# A minibinder for a transcription activator effector-binding protein

The target was a transcription activator effector-binding protein from Bacilli, possibly a single domain of it.

Target sequence: MAEYKLENKEAFTVIGFGTTVQYGEGDDKFAHIARQKSQLWEDVAKKGQIGQLQQLATDPRMMAINEAVNQEMWYYAGVISDAEVPEGARAINFPAGQYLVVAGQAATPGEMFGQLEGKVFGQILPSVKNFAYVGGPNAAVRNTVSEDGVTGEMWVPVVSK

Starting binder: MIKDVSELLEFILENEELDEEFAKLMKAFFGGDESEISYEELDEAMDRLIDKIVEVDGGNDKDEVQSIMLILLAMISPS

Computed backbone of the complex, before any changes:
């Protein structure tokens, strides 16, 4: 089983630019989700929104956020921030409490995020007996990207079981 | 009545049989230790889990539970 930590975190807010994510049809439905998530990062970069987020950030790490809101799936590129929410952005509130934290590394951010999601939702959470995920916002946190690759973490709020 | 992803997961967590089946399904969905399972076998297992949830809950139509499950799968699906 993949290595992990349980850490208590204070409540924090992410400011992010996001979009809704839809299933595709038939055999393509998960590939369609992945394409929409990749497209968000391209769009945010082209609009100069990465720089805008970096100016607001209290923590320099870029984050990818999944959140269920009003029976929609929302996906965001964002940063931890205490700033006023700019036009076109949203605030995502992460509760104070216990978090599953899993570290990872890969050649690219997309590969790392996929590995982290597989470890968390495919290995750790299905196997543990004493805590569970009950649908809060989850985050993939990216450290500085270099020629040698990328490192990061997945943060998932959990409850005792 | 299950209304969102959190209520779905809490409902599953509170029923040991559903929780065990959901755990097996997540391991298979992400390609855990299991032998290869076709996408058709995975879809059938998901459909059976949804049927059990509807049966145990008694307060939702199958389409409602299926819609919420799809949102959950989108939340946890690889980027």
């Amino acid at each position: 089983m993949a290595e992990y930590k349980l850490e208590n975190k204070e409540a924090f807010t992410v400011i992010g630019f996001g979009t809704t994510v839809q299933y595709g049809e038939g055999d393509d439905k998960f590939a369609h989700i992945a394409r929409q998530k990749s497209q968000l990062w391209e769009d945010v970069a082209k609009k100069g929104q990465i720089g805008q987020l970096q100016q607001l950030a209290t923590d320099p790490r870029m984050m990818a956020i999944n959140e269920a809101v009003n029976q929609e799936m929302w996906y965001y590129a964002g940063v931890i921030s205490d700033a006023e929410v700019p036009e076109g952005a949203r605030a995502i509130n992460f509760p104070a409490g216990q978090y599953l934290v899993v570290a990872g590394q890969a050649a690219t951010p997309g590969e790392m995020f996929g590995q982290l999601e597989g470890k968390v939702f495919g290995q750790i959470l299905p196997s543990v007996k004493n805590f569970a995920y009950v649908g809060g916002p989850n985050a993939a946190v990216r450290n500085t990207v270099s020629e040698d690759g990328v490192t990061g973490e997945m943060w998932v709020p959990v409850v005792s079981k | 009545m299950i209304k969102d992803v959190s209520e779905l997961l809490e409902f599953i967590l509170e029923n040991e049989e559903l929780d065990e089946e959901f755990a097996k399904l997540m391991k298979a969905f992400f390609g855990g230790d299991e032998s290869e399972i076709s996408y058709e076998e995975l879809d059938e297992a998901m459909d059976r889990l949804i049927d059990k949830i509807v049966e145990v809950d008694g307060g939702n139509d199958k389409d409602e539970v299926q819609s919420i499950m799809l949102i959950l799968l989108a939340m946890i699906s690889p980027s």

The site combined target helices carrying Phe30, Lys37 and Glu117 to Pro126, strands carrying Ala68 and Met73, and loops around Tyr23 and Val134. Binder helix 1 lay along the Val134 loop, helix 2 covered Phe121 and Pro126, helix 3 touched Asp27, and helix 4 reached Tyr23 and Met73.

All structures and outcomes here came from computation, and none was checked by experiment. Each candidate was made from, and compared with, the template, meaning the best design up to that point. Mutations always refer to the binder.

## 1. Y39V/S77A

This candidate came out ahead in the prediction and became the template. In helix 3, Tyr39 had rested against target Asp27, and the smaller valine also reached target Lys29 and Phe30, perhaps by sitting closer. Ala77, in the tail, kept the backbone hydrogen bond to target Lys37, which needs no serine hydroxyl. Binder Ala74 gained a hold on target Tyr23. Neither mutation was tested alone, so the credit could not be divided.

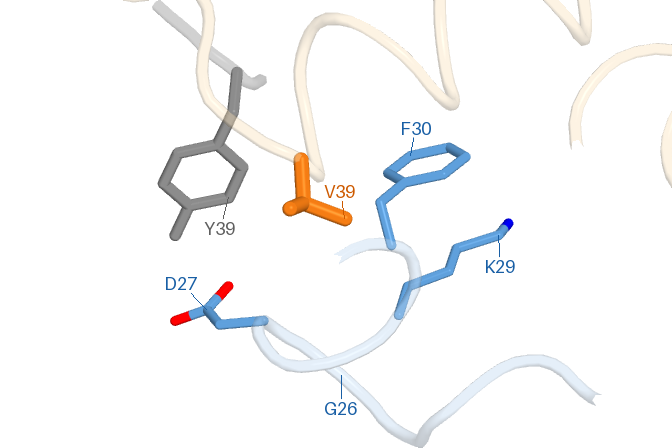
Y39V beside target Gly26, Asp27, Lys29 and Phe30, with the old side chain in gray, the new one in orange and the target's residues in blue. The close-ups each come from a single predicted structure, whose polar contacts are dashed; the text goes by what most predictions agree on, which may be fewer bonds.

## 2. L13M/L70M

The prediction put this pair level with the template, which stayed. Met13 in helix 1 kept leucine's contacts with target Ala132 and Lys161 and added Val159. Met70 in helix 4 remained on target Tyr23 and extended to Lys29. Both flexible side chains reached farther, apparently without adding anything of value.

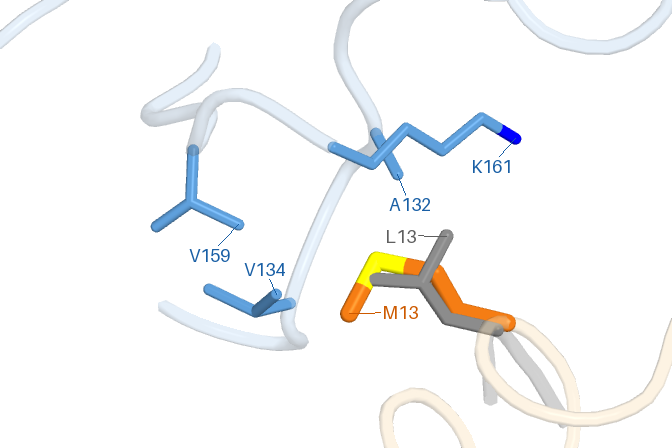
L13M with target Ala132, Val134, Val159 and Lys161.

## 3. E10K/D33T

These mutations made no real difference to the prediction and were not kept. Lys10 leaned on target Val134 as glutamate had, suggesting that the contact used the side chain's carbon stem and not its charge. Binder loop position 33 had no lasting contact with the target as either aspartate or threonine.

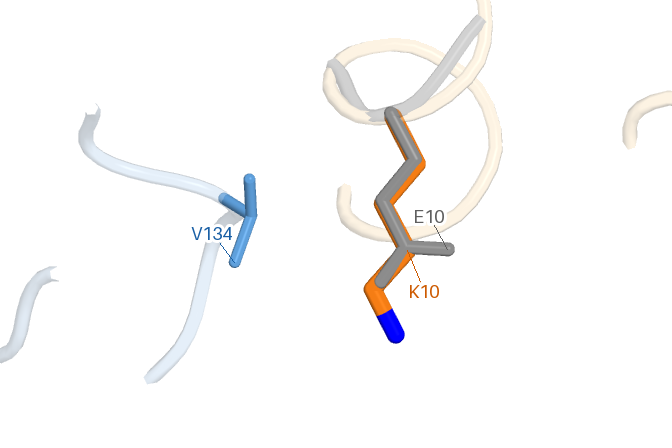
E10K next to target Val134.

## 4. L9Y/M46N/A74V

The triple mutant came out behind in the prediction. Tyr9 added target Gly135 to leucine's contacts with Tyr133 and Val134. Val74 touched more of the target, including Val21 and Ile33, but lost alanine's backbone hydrogen bonds to Tyr23 and Lys37. Asn46 gave up methionine's faint contact with target Lys29, and binder Val39 came away from the target. A branched residue crowding helix 4, or a polar one unsettling helix 3, could have been responsible.

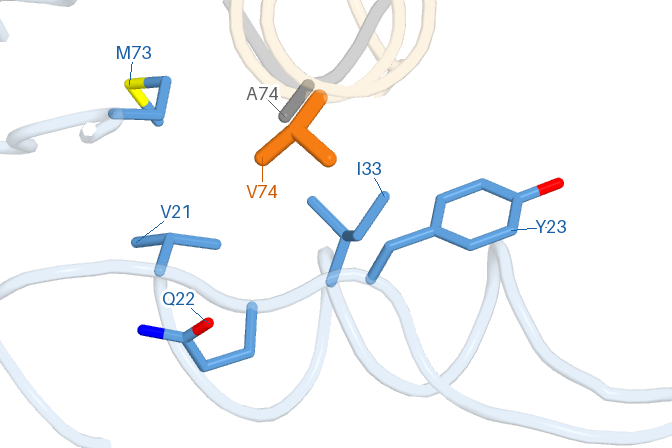
A74V among target Val21, Gln22, Tyr23, Ile33 and Met73.

## 5. S6P/D33T/A74K

Here the prediction was about even, and the template was retained. Pro6 sat against target Gly135 but could not donate serine's hydrogen bond to the Val134 backbone, and binder Leu9 and Glu10 also left Val134. Lys74 bonded to the backbone of target Val21 and kept the bond to Tyr23, while losing the one to Lys37. Thr33 again stayed clear of the target. Gains and losses may have cancelled.

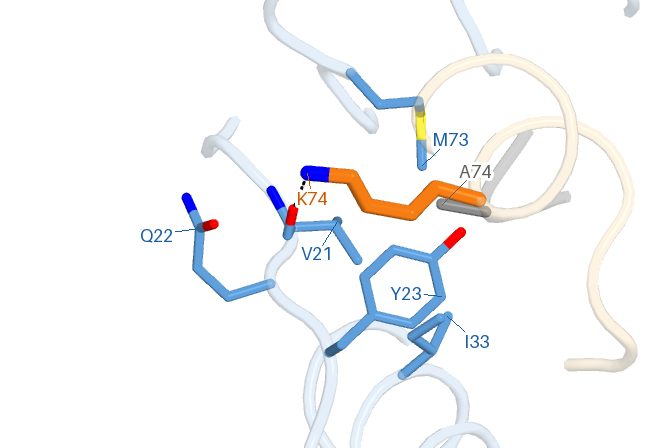
A74K with target Val21, Gln22, Tyr23, Ile33 and Met73.

## 6. L70E/A74K

Neither ahead nor behind in the prediction, this candidate left the template unchanged. Glu70 preserved leucine's packing and backbone hydrogen bond with target Tyr23, so a fully hydrophobic side chain seemed unnecessary there. Lys74 hydrogen-bonded to target Gln22 and the Val21 backbone. Along the same helix, however, binder Ile71 lost target Ala68, and binder Met75 lost its bond to Asn66.

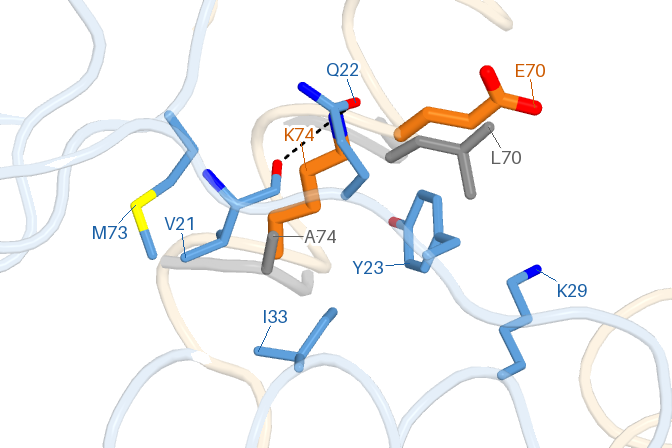
A74K and L70E near target Val21, Gln22, Tyr23, Lys29, Ile33 and Met73.

## 7. K27L/F29Y

This helix 2 pair fell behind in the prediction. Lys27 had lain against target Pro126, whereas leucine only grazed Gly122. Tyr29 met target Phe30 just as phenylalanine had, and the binder's own Phe30 lost target Glu117. Lysine's long, unbranched chain may have suited the proline ring better, although the new hydroxyl at 29 could also have carried a cost.

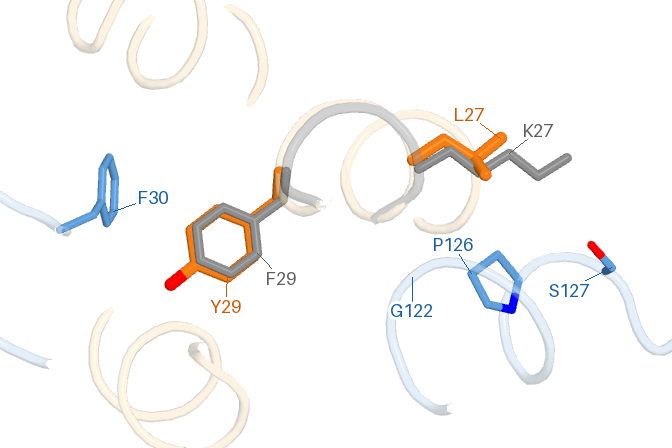
K27L and F29Y with target Phe30, Gly122, Pro126 and Ser127.

## 8. F22Q/A74K

The candidate came out far behind in the prediction. Lys74 again bonded to the target Val21 backbone, and because it had been tolerated twice, suspicion fell on F22Q. Neither residue at 22 held the target, yet binder Asp19 lost its salt bridge to target Lys161, and binder Ala23 and Lys27 left Pro126. Phe22 probably supported helix 2 from within the binder, a job poorly suited to polar glutamine.

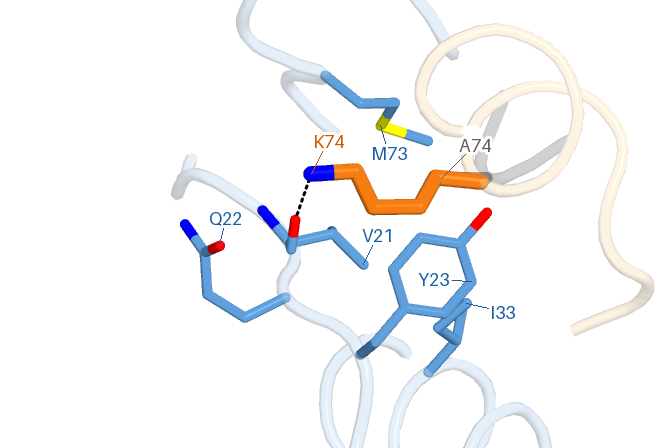
A74K alongside target Val21, Gln22, Tyr23, Ile33 and Met73.

## 9. L13R/L73F/A77E

With these mutations the prediction held roughly steady, and none was carried forward. Arg13 touched target Ala132, Val159 and Lys161, as methionine had. Phe73, like leucine, only brushed target Tyr23. Glu77 lost the backbone bond to target Lys37 and lay loosely near Ala34, Lys37 and Glu117, forming no salt bridge despite the nearby lysine.

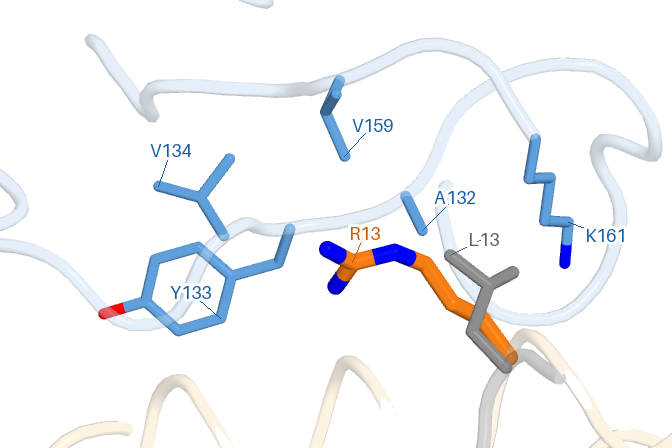
L13R beside target Ala132, Tyr133, Val134, Val159 and Lys161.

## 10. M26Y/L72K

This pair ended far behind in the prediction, with no reliable placement of the binder on the target. Met26 in helix 2 had contacted target Pro126, while Leu72 in helix 4 had only skimmed target Tyr133. A rigid ring may not have fitted at 26, or lysine may have put a charge into the binder's hydrophobic interior. There were no dependable new contacts to distinguish these explanations.

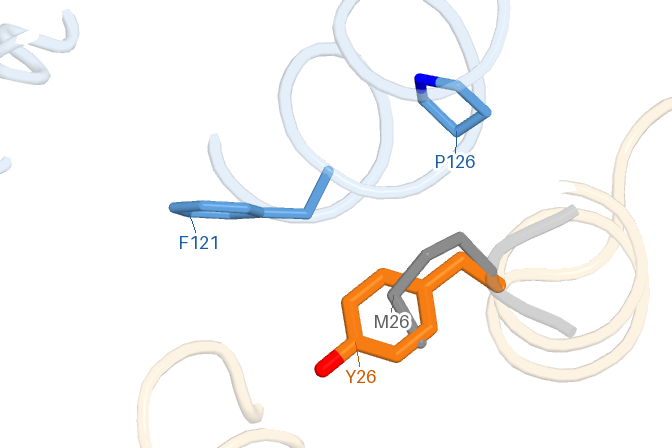
M26Y with target Phe121 and Pro126.

## 11. M46V/L70E/I76L

The prediction placed this candidate ahead, and it became the template. Leu76, at the end of helix 4, kept isoleucine's contact with target Phe121 and added Tyr133. Glu70 held target Tyr23 as before, and Val46 had no persistent target contact. Helix 2 rearranged its contacts: binder Phe30 moved from target Glu117, Gly118 and Phe121 to target Phe30, binder Lys27 gained Ser127, and the binder Gly31 backbone bonded to Gln123. Leucine's fit against the aromatic rings was a plausible cause, but it was not isolated.

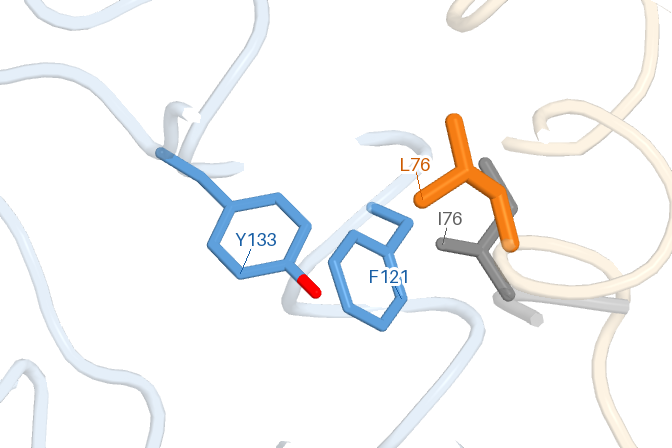
I76L next to target Phe121 and Tyr133.

## 12. I71M/L73A

These helix 4 mutations dropped the design far behind in the prediction. Ile71 had contacted target Ala68, Gln71 and Met73, and methionine kept only Gln71 while picking up Glu72. Ala73 settled against target Tyr23, but helix 2 lost the contacts just gained with target Phe30, Gln123 and Ser127. Isoleucine's compact shape may have anchored the helix on the strands, and removing bulk at 73 may have loosened the binder's own packing.

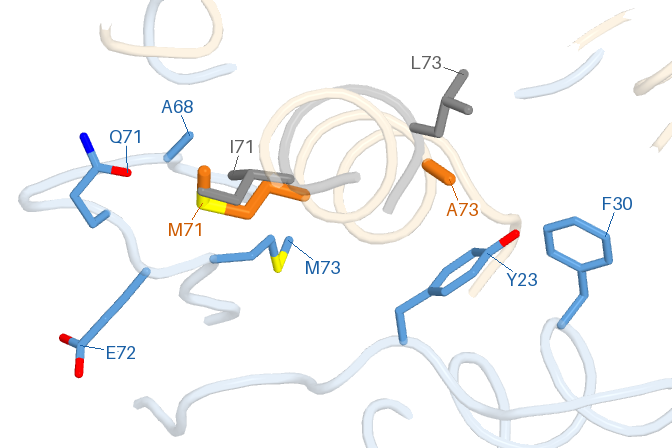
I71M and L73A with target Tyr23, Phe30, Ala68, Gln71, Glu72 and Met73.

## 13. V39L/A77I

Enlarging both residues left the candidate behind in the prediction. Leu39 stayed on target Asp27 but exchanged Lys29 for Phe30. Ile77 kept alanine's contacts with target Phe30 and Lys37 and added Ile33. Its neighbours suffered, with binder Leu76 losing target Tyr133 and binder Pro78 losing Gly118, which suggested that the extra bulk displaced the tail.

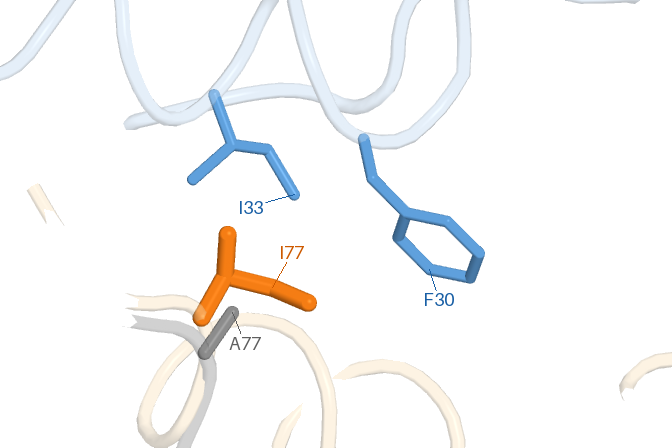
A77I beside target Phe30 and Ile33.

## 14. K27Q/P78L

This candidate also came out behind in the prediction. Gln27 kept target Pro126 but not Ser127, and binder Met26 slipped off Pro126. Pro78 had lain across target Gly114, Glu117 and Gly118, whereas leucine touched only Glu117. Glycines leave a flat patch on a helix, which probably suited proline's compact ring, though the loss of Lys27 may have mattered too.

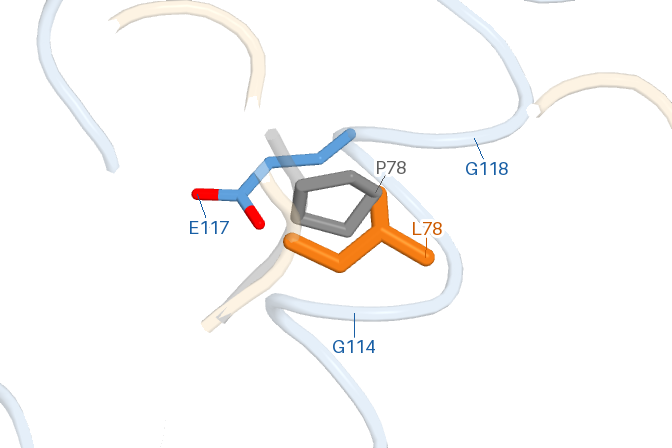
P78L with target Gly114, Glu117 and Gly118.

## 15. E70D/A74L/A77L

The template stayed ahead of this triple mutant in the prediction. Asp70 preserved glutamate's contacts with target Tyr23. Leu74 added target Val21, Gln22 and Ile33, while Leu77 kept target Phe30 but lost the backbone bond to Lys37. Binder Val39 left target Asp27 and Lys29, and the two Phe30 residues parted. The leucines may have gained local packing at the expense of the overall fit, and aspartate is also less favorable in a helix.

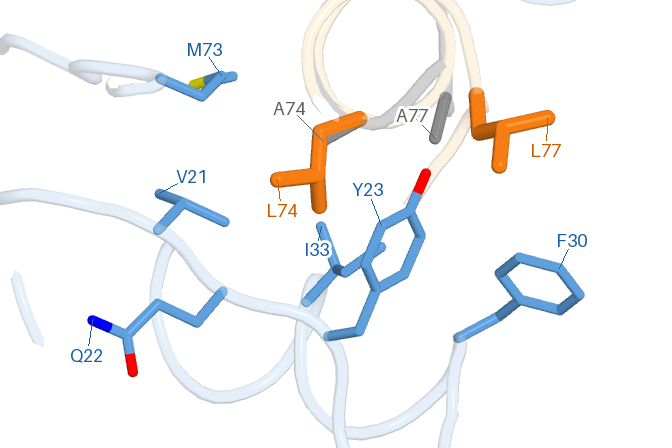
A74L and A77L among target Val21, Gln22, Tyr23, Phe30, Ile33 and Met73.

## 16. E10R/L13Q/L42K

The prediction showed little change, so the template stood. Arg10 lost glutamate's contact with target Val134. Gln13 traded leucine's packing on target Ala132 and Lys161 for a hydrogen bond to the Tyr133 backbone. Lys42 in helix 3 touched target Phe30 as leucine had, presumably through its carbon chain. Binder Glu70 and Ala74 lost their backbone bonds to target Tyr23, while Ala74 gained one to Lys37, possibly in compensation.

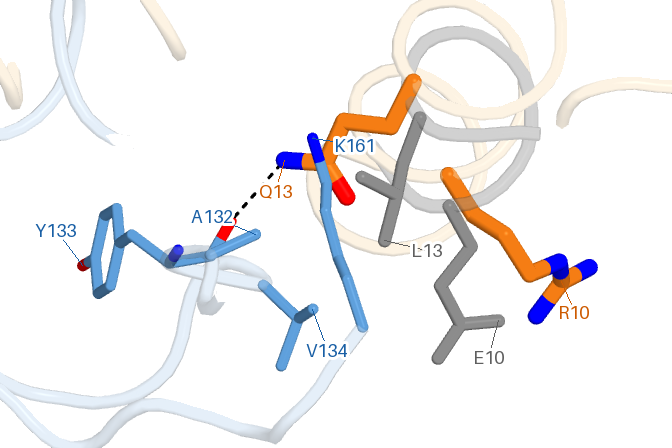
L13Q and E10R near target Ala132, Tyr133, Val134 and Lys161.

## 17. A77W/S79E

In the prediction, this tail pair came out behind. Trp77 retained alanine's contacts, reached target Ile33 and bonded to the target Phe30 backbone. Glu79 hydrogen-bonded to target Ser38 and Tyr75, but replaced serine's side-chain bond to target Glu117 with a like charge close by. As with Ile77, binder Leu76 lost target Tyr133 and the two Phe30 residues separated. Crowding and repulsion may have outweighed the new bonds.

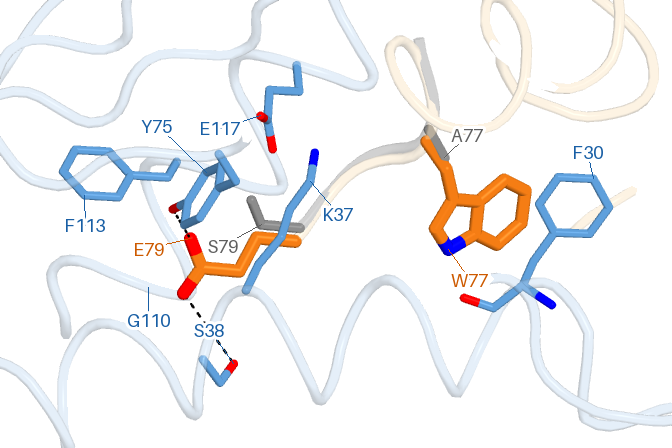
S79E and A77W with target Phe30, Lys37, Ser38, Tyr75, Gly110, Phe113 and Glu117.

## The best design and what the target favors

Candidate 11 was the best overall, carrying Y39V/M46V/L70E/I76L/S77A. It came out ahead of the starting binder in the prediction, and its interface was modelled with confidence.

Final binder: MIKDVSELLEFILENEELDEEFAKLMKAFFGGDESEISVEELDEAVDRLIDKIVEVDGGNDKDEVQSIMEILLAMLAPS

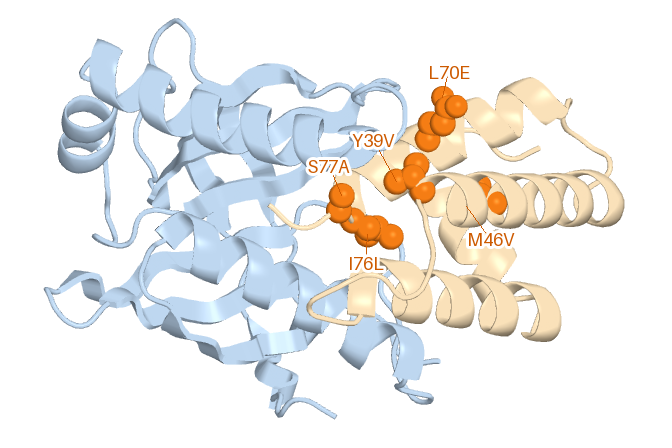
The whole final complex, with the target in pale blue, the binder in pale orange and the side chains that differ from the start as orange spheres.

Because mutations came in groups, the preferences at single positions remained inferences. The predictions favored a hydrophobic helix 4, with binder Ile71 and Met75 on target Ala68 and Met73, and binder Leu76 against target Phe121 and Tyr133. They also favored a compact tail, with Ala77 by target Lys37, Pro78 on the glycine patch and Ser79 bonded to target Glu117. Elsewhere, the best design placed binder Met26 and Lys27 on target Pro126, binder Phe29 and Phe30 on target Phe30, a small valine at 39 against target Asp27 and Lys29, and binder Asp19 and Asp43 in salt bridges with target Lys161 and Lys29.

Binder positions 10, 13 and 33 tolerated varied chemistry, 70 accepted leucine, methionine or glutamate, and 74 accepted alanine or lysine. The predictions argued against larger hydrophobic residues at 74 and 77, an acid at 79, and polar replacements for the probably structural Phe22 and Leu72. Overall, they favored side chains that preserved the seating of the whole binder over ones that merely touched more of the target.